Editing a minibinder against a DUF2508 protein

The binder covered a largely helical surface of the DUF2508 domain-containing protein from Eubacteriales, where aromatic and aliphatic side chains lay among lysines and acidic residues. Nothing was measured in a lab; every structure and outcome here was computed.

Target sequence: MKLFSKKKNPEAELLLNEIKRTKIALEAAYSNFENVVDPDLIDCYIYEVNAAQKRYKFLLKRAKELDALLP

Starting minibinder, 84 residues: ESFLKQVIEIGKLDKEKIESVIDHLKKILKDPSYKEQLAEKAKNGPLPIPPEYLLEFFEEVLKDRIEDLEDLLEELEEEEEEEE

Each round edited the running best. At first this was the starting design, which could not be placed on the target with confidence.

Round 1 changed the binder's serine 33 to glutamate and tyrosine 34 to methionine, and the predicted outcome for binding was essentially no change. Helix 3 gained a negative charge and lost an aromatic ring, but neither version had a reliable pose to interpret. The edits were dropped.

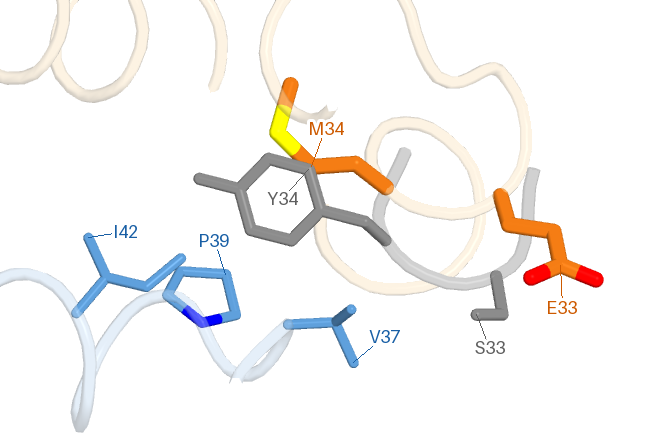
Serine 33 to glutamate and tyrosine 34 to methionine, with old side chains gray, new ones orange, and target Val37, Pro39 and Ile42 blue. These views use one predicted model apiece and draw its polar contacts as dashes; the discussion ignores those that don't recur across predictions.

In round 2, introducing leucine 25 to isoleucine lowered predicted binding. This helix 2 edit moved a side-chain branch closer to the backbone, which helices generally tolerate less well, though without a trustworthy pose that explanation was only a guess. Leucine stayed.

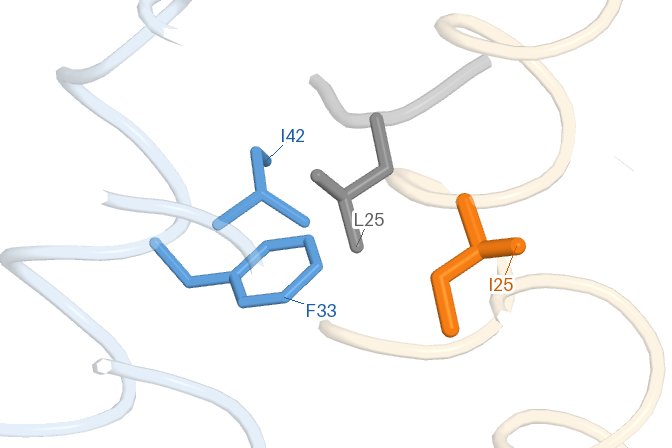
Leucine 25 to isoleucine, near target Phe33 and Ile42.

For the round 3 variant, lysine 12 to glutamine with leucine 38 to phenylalanine, the computed affinity held about steady. Removing a loop charge and enlarging a helix 3 side chain left the binder's placement unresolved, and neither edit was kept.

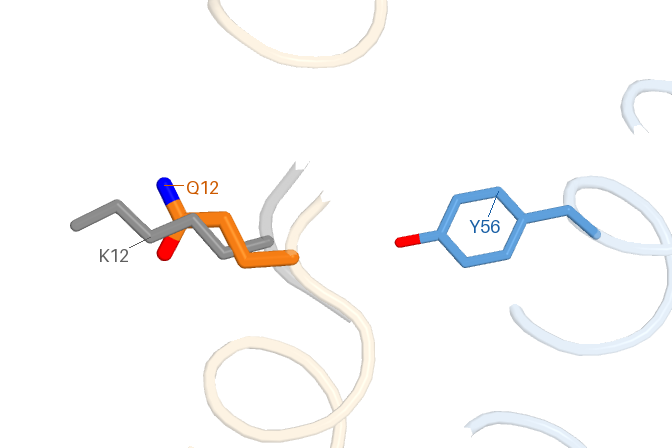
Lysine 12 to glutamine, with target Tyr56.

In round 4, with isoleucine 10 changed to glutamate and arginine 65 to phenylalanine, modelled binding appeared diminished. The edits lay in helices 1 and 4, and there were no dependable contacts to explain the decline. The starting design remained the running best.

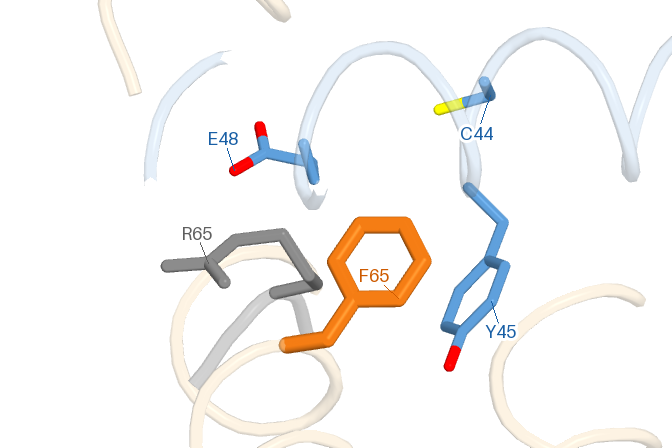
Arginine 65 to phenylalanine near target Cys44, Tyr45 and Glu48, with the old binder laid onto the new pose.

Round 5 changed glutamine 6 to methionine, valine 7 to tryptophan and leucine 13 to tryptophan, and the predicted outcome was a decline. Extra hydrophobic bulk on helix 1 and the following loop did not settle the binder onto the target, and it was discarded.

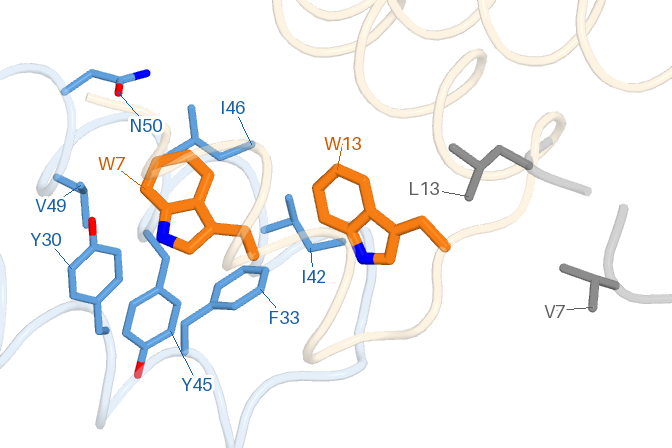
Valine 7 and leucine 13 to tryptophan near target Tyr30, Phe33 and Ile46, with the old binder laid onto the new pose.

In round 6, introducing glutamate 1 to serine and histidine 24 to arginine raised predicted binding greatly. A credible pose emerged. The binder's Ser1 hydrogen-bonded to target Asp67, which the old glutamate might have repelled. On helix 2, Arg24 lay against target Phe33 and hydrogen-bonded to the backbone of Phe33 and Val36, a role suited to a long side chain rich in donors. The credit could not be divided, and both edits entered the running best.

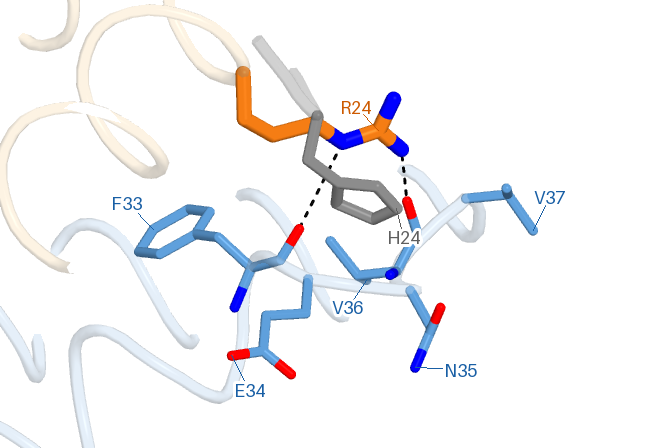
Histidine 24 to arginine, beside the target stretch from Phe33 to Val37.

For the round 7 variant, glycine 11 to phenylalanine with isoleucine 28 to proline, the computed affinity fell sharply. The backbone of the binder's Gly11 had hydrogen-bonded to target Tyr56, and its Ile28 had rested on target Ile42. The pose became uncertain, perhaps because the ring crowded the interface or proline disrupted helix 2. Both edits were rejected.

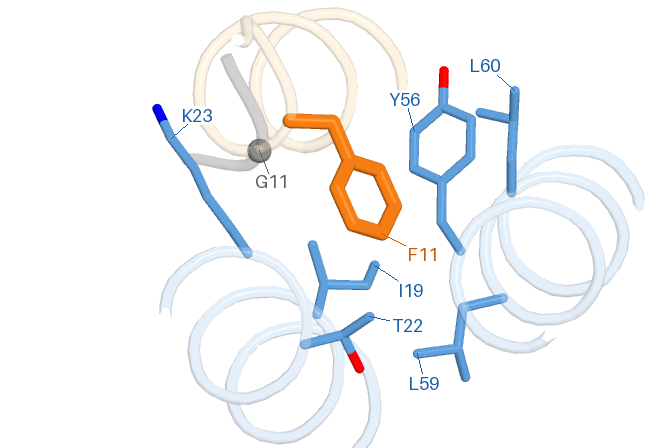
Glycine 11 to phenylalanine, among target Ile19, Lys23, Tyr56 and Leu60.

In round 8, with isoleucine 28 changed to alanine and leucine 62 to proline, modelled binding appeared much diminished. The old side chains had met target Ile42 and Ile46, respectively, and the variant no longer docked convincingly. Lost hydrophobic contact or a proline kink in helix 4 could have been responsible. The running best stood.

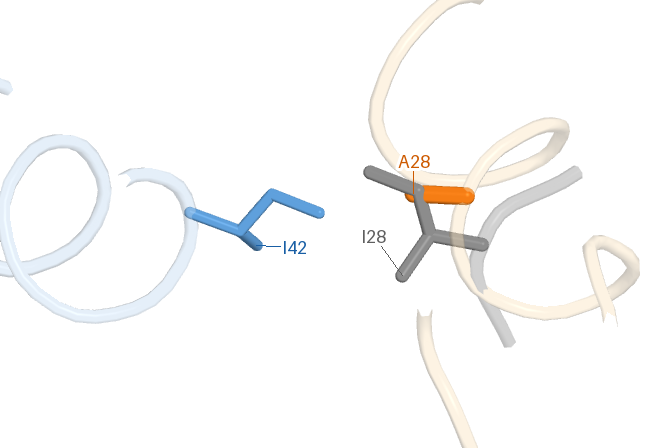
Isoleucine 28 to alanine near target Ile42, with the variant laid onto the earlier pose.

Round 9 changed leucine 72 to phenylalanine, and the predicted outcome was an improvement. On helix 4, the leucine had only grazed target Tyr30, whereas the ring packed against target Gln53, Tyr56 and Lys57. Its broad face probably filled space that leucine could not. Elsewhere, the binder's Leu4 gained contacts with target Ala63 and Asp67, while its Lys17 lost a hydrogen bond to target Ser31. This lone edit was carried forward.

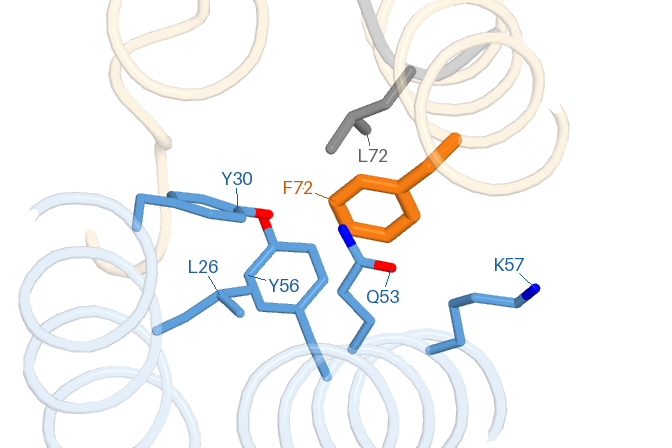
Leucine 72 to phenylalanine, among target Tyr30, Gln53, Tyr56 and Lys57.

In round 10, introducing leucine 13 to tyrosine, arginine 24 to glutamate and lysine 41 to tyrosine lowered predicted binding greatly. No reliable pose survived. The binder's Leu13 had touched target Lys23, Leu26 and Tyr56, and its Lys41 had formed a salt bridge with target Asp40. Tyrosine could not supply that charge, nor could glutamate donate arginine's hydrogen bonds to the target backbone. Any of these changes might have mattered, and none was kept.

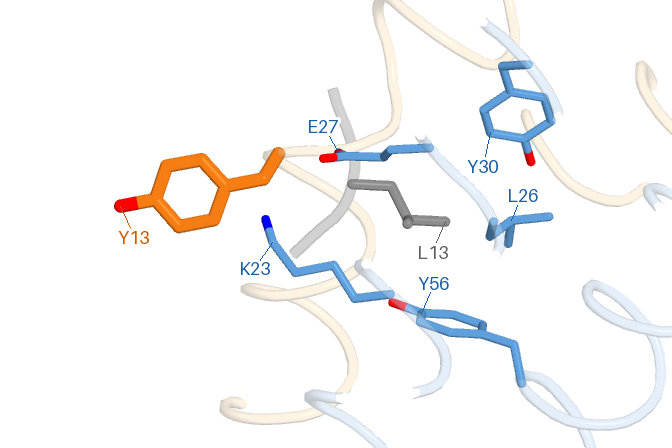
Leucine 13 to tyrosine near target Lys23, Leu26 and Tyr56, with the variant laid onto the earlier pose.

For the round 11 variant, valine 21 to methionine with phenylalanine 72 to glutamate, the computed affinity declined steeply. On helix 2, methionine kept valine's contacts with target Tyr30 and Phe33 and added Val49. Glutamate formed a salt bridge with target Lys57 but lost the ring's contact with target Tyr56. The charge pair may have been a poor substitute for aromatic packing, although methionine could have contributed. Both were dropped.

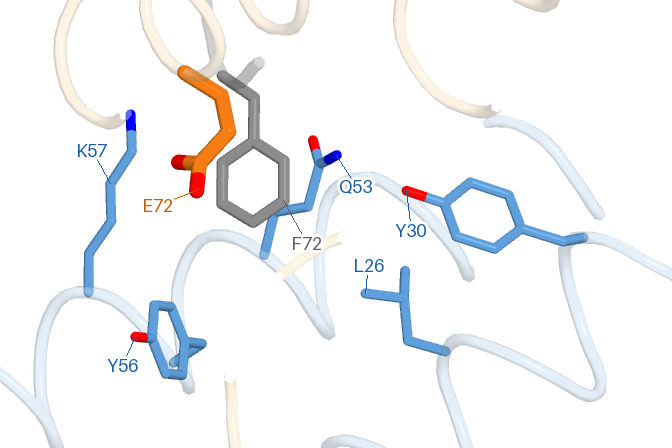
Phenylalanine 72 to glutamate, with target Gln53, Tyr56 and Lys57.

In round 12, with lysine 12 changed to glutamate and phenylalanine 72 to leucine, modelled binding appeared diminished. The binder's loop lost a backbone hydrogen bond to target Lys23, and of the ring's target partners, leucine reached only Gln53. This agreed with round 9, and the running best was unchanged.

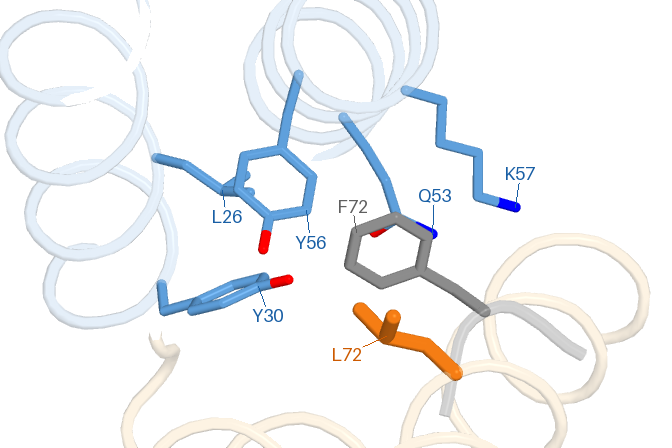
Phenylalanine 72 to leucine, with target Gln53, Tyr56 and Lys57.

Round 13 changed leucine 4 to methionine, leucine 13 to proline and arginine 65 to aspartate, and the predicted outcome was an improvement. Methionine still lay against target Ala63, Lys64 and Asp67, and aspartate, like arginine, touched target Ile46. Proline traded target Lys23 for Tyr30 and may have stiffened the loop. The binder's Glu79 gained contacts with target Tyr56 and Leu60, but backbone hydrogen bonds from binder positions 4, 11 and 12 disappeared. The contacts offered no clear explanation, and all three edits were kept.

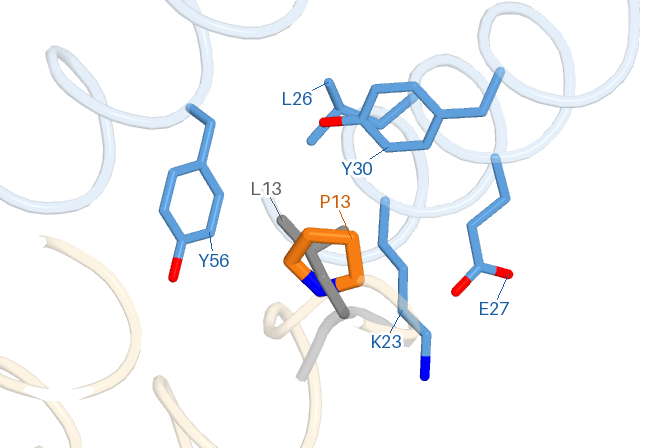
Leucine 13 to proline, near target Lys23, Leu26, Tyr30 and Tyr56.

In round 14, introducing serine 1 to proline and leucine 76 to phenylalanine lowered predicted binding greatly. Proline gave up serine's hydrogen bond to target Asp67. The new helix 4 ring touched target Tyr56 as leucine had, but the binder's Pro13 and Glu79 lost their contacts with that tyrosine, suggesting crowding. Neither edit was retained.

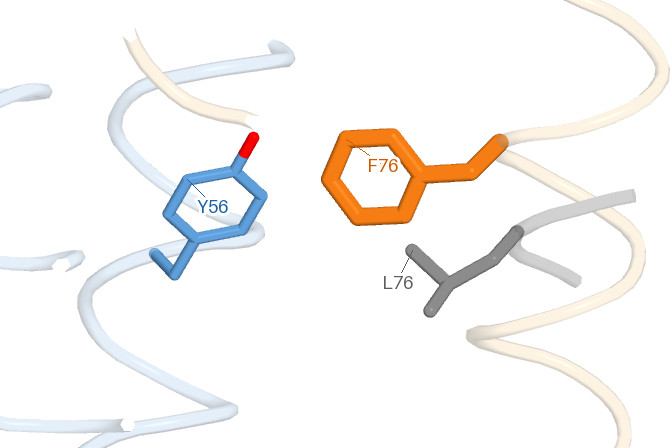
Leucine 76 to phenylalanine, beside target Tyr56.

For the round 15 variant, isoleucine 10 to glutamate with aspartate 65 to phenylalanine, the computed affinity improved. Glutamate kept isoleucine's packing against target Lys20 and added a salt bridge to it. Phenylalanine reached beyond target Ile46 to Phe33 and Val49, a hydrophobic patch likely to suit a ring better than a charge. Both joined the running best. The same two residues had fared worse in round 4, so their value probably depended on the pose established since then.

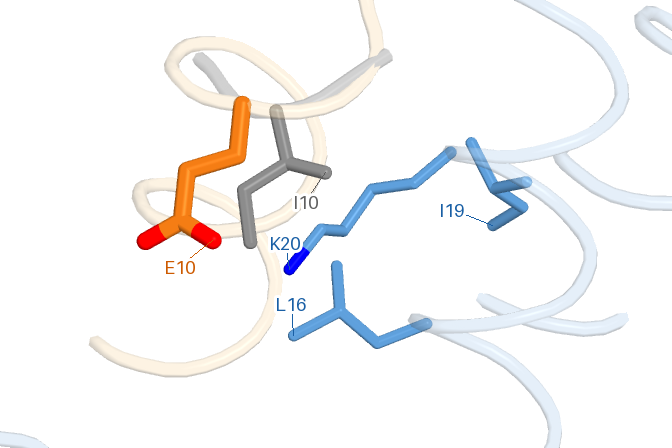
Isoleucine 10 to glutamate, near target Leu16, Ile19 and Lys20.

In round 16, with lysine 17 changed to glutamine and leucine 38 to valine, modelled binding appeared much diminished. The helix 2 lysine had lain along target Glu27 and Tyr30 and hydrogen-bonded to Ser31, while the helix 3 leucine had covered target Pro39. The shorter replacements may have fallen out of reach, but the pose was too doubtful to tell. They were discarded.

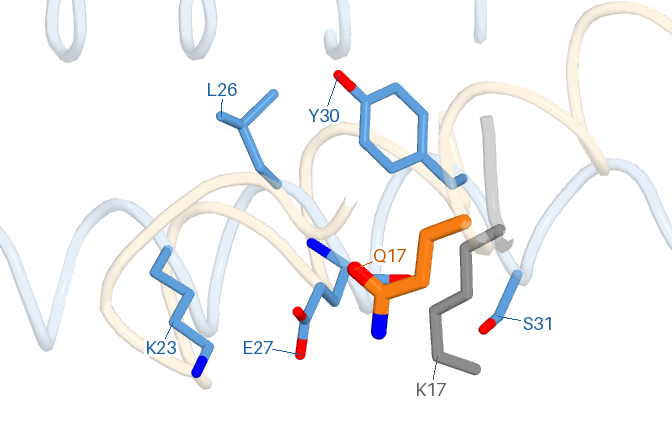
Lysine 17 to glutamine near target Glu27, Tyr30 and Ser31, with the variant laid onto the earlier pose.

Round 17 changed phenylalanine 3 to methionine and phenylalanine 65 to leucine, and the predicted outcome was a large decline. On helix 1, methionine lost contact with target Ala12 and Leu70. On helix 4, leucine kept target Ile46 but missed Phe33 and Val49. Each ring had apparently spanned more hydrophobic surface, though their effects were not separated. Both phenylalanines stayed.

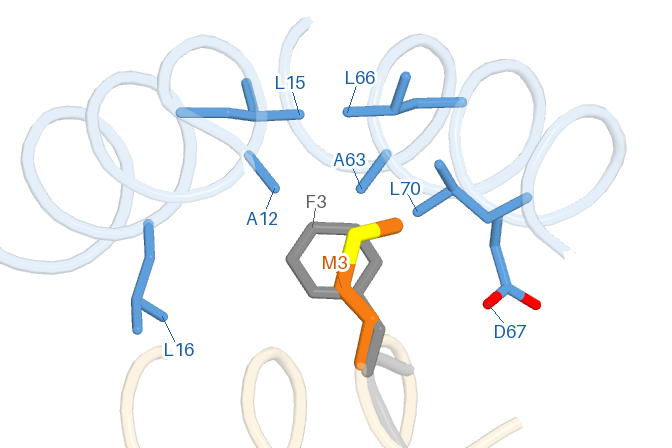
Phenylalanine 3 to methionine, among target Ala12, Ala63, Leu66, Asp67 and Leu70.

In round 18, introducing serine 2 to glutamate and lysine 12 to glycine left predicted binding about intact. Binder position 2 made no lasting target contact in either form, and position 12 only brushed target Lys23, Glu27 and Tyr56, so little was probably at stake. The edits were not adopted.

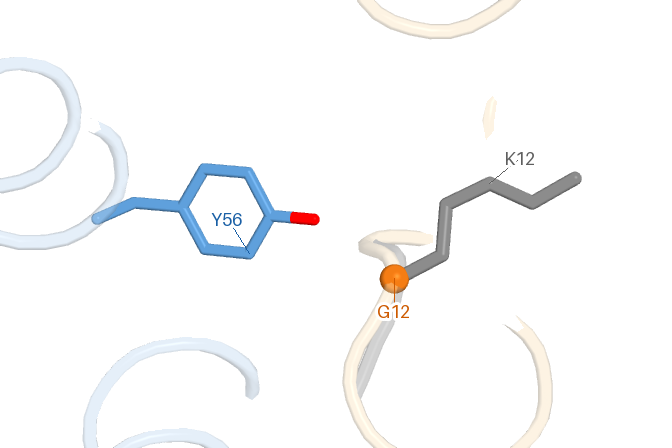
Lysine 12 to glycine, with target Tyr56.

The overall best was the round 15 design, which had a confidently modelled interface and was predicted to bind far better than the start. Its new residues were Ser1, Met4, Glu10, Pro13, Arg24, Phe65 and Phe72.

Final sequence: SSFMKQVIEEGKPDKEKIESVIDRLKKILKDPSYKEQLAEKAKNGPLPIPPEYLLEFFEEVLKDFIEDLEDFLEELEEEEEEEE

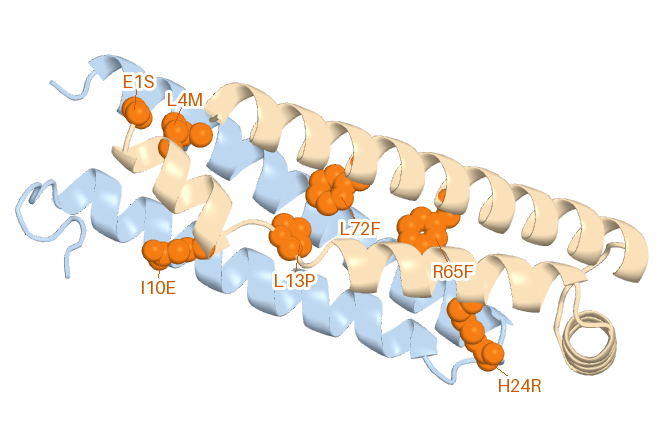
The whole final complex, with the target pale blue, the binder pale orange and side chains that differ from the start as orange spheres.

The predictions favored aromatic rings at binder position 72, against target Gln53, Tyr56 and Lys57; at position 65, over target Phe33, Ile46 and Val49; and at position 3, between target Ala12 and Leu70. Only the benefit of Phe72 was isolated, so the other preferences were inferred from grouped edits. Around these rings, the favored polar residues were a small hydrogen-bonding side chain at position 1 for target Asp67, an acid at 10 for target Lys20, arginine at 24 for the target backbone at Phe33 and Val36, and lysines at 17 and 41 for target Ser31 and Asp40.

The predictions disfavored variants that put proline within helices 2 or 4 or at position 1, although the best design carried one at loop position 13. They also went against variants that added bulk near target Tyr56 at binder positions 11, 13 or 76, trimmed the hydrophobic side chains at 28 or 38, or replaced the interface rings with aliphatic or charged residues.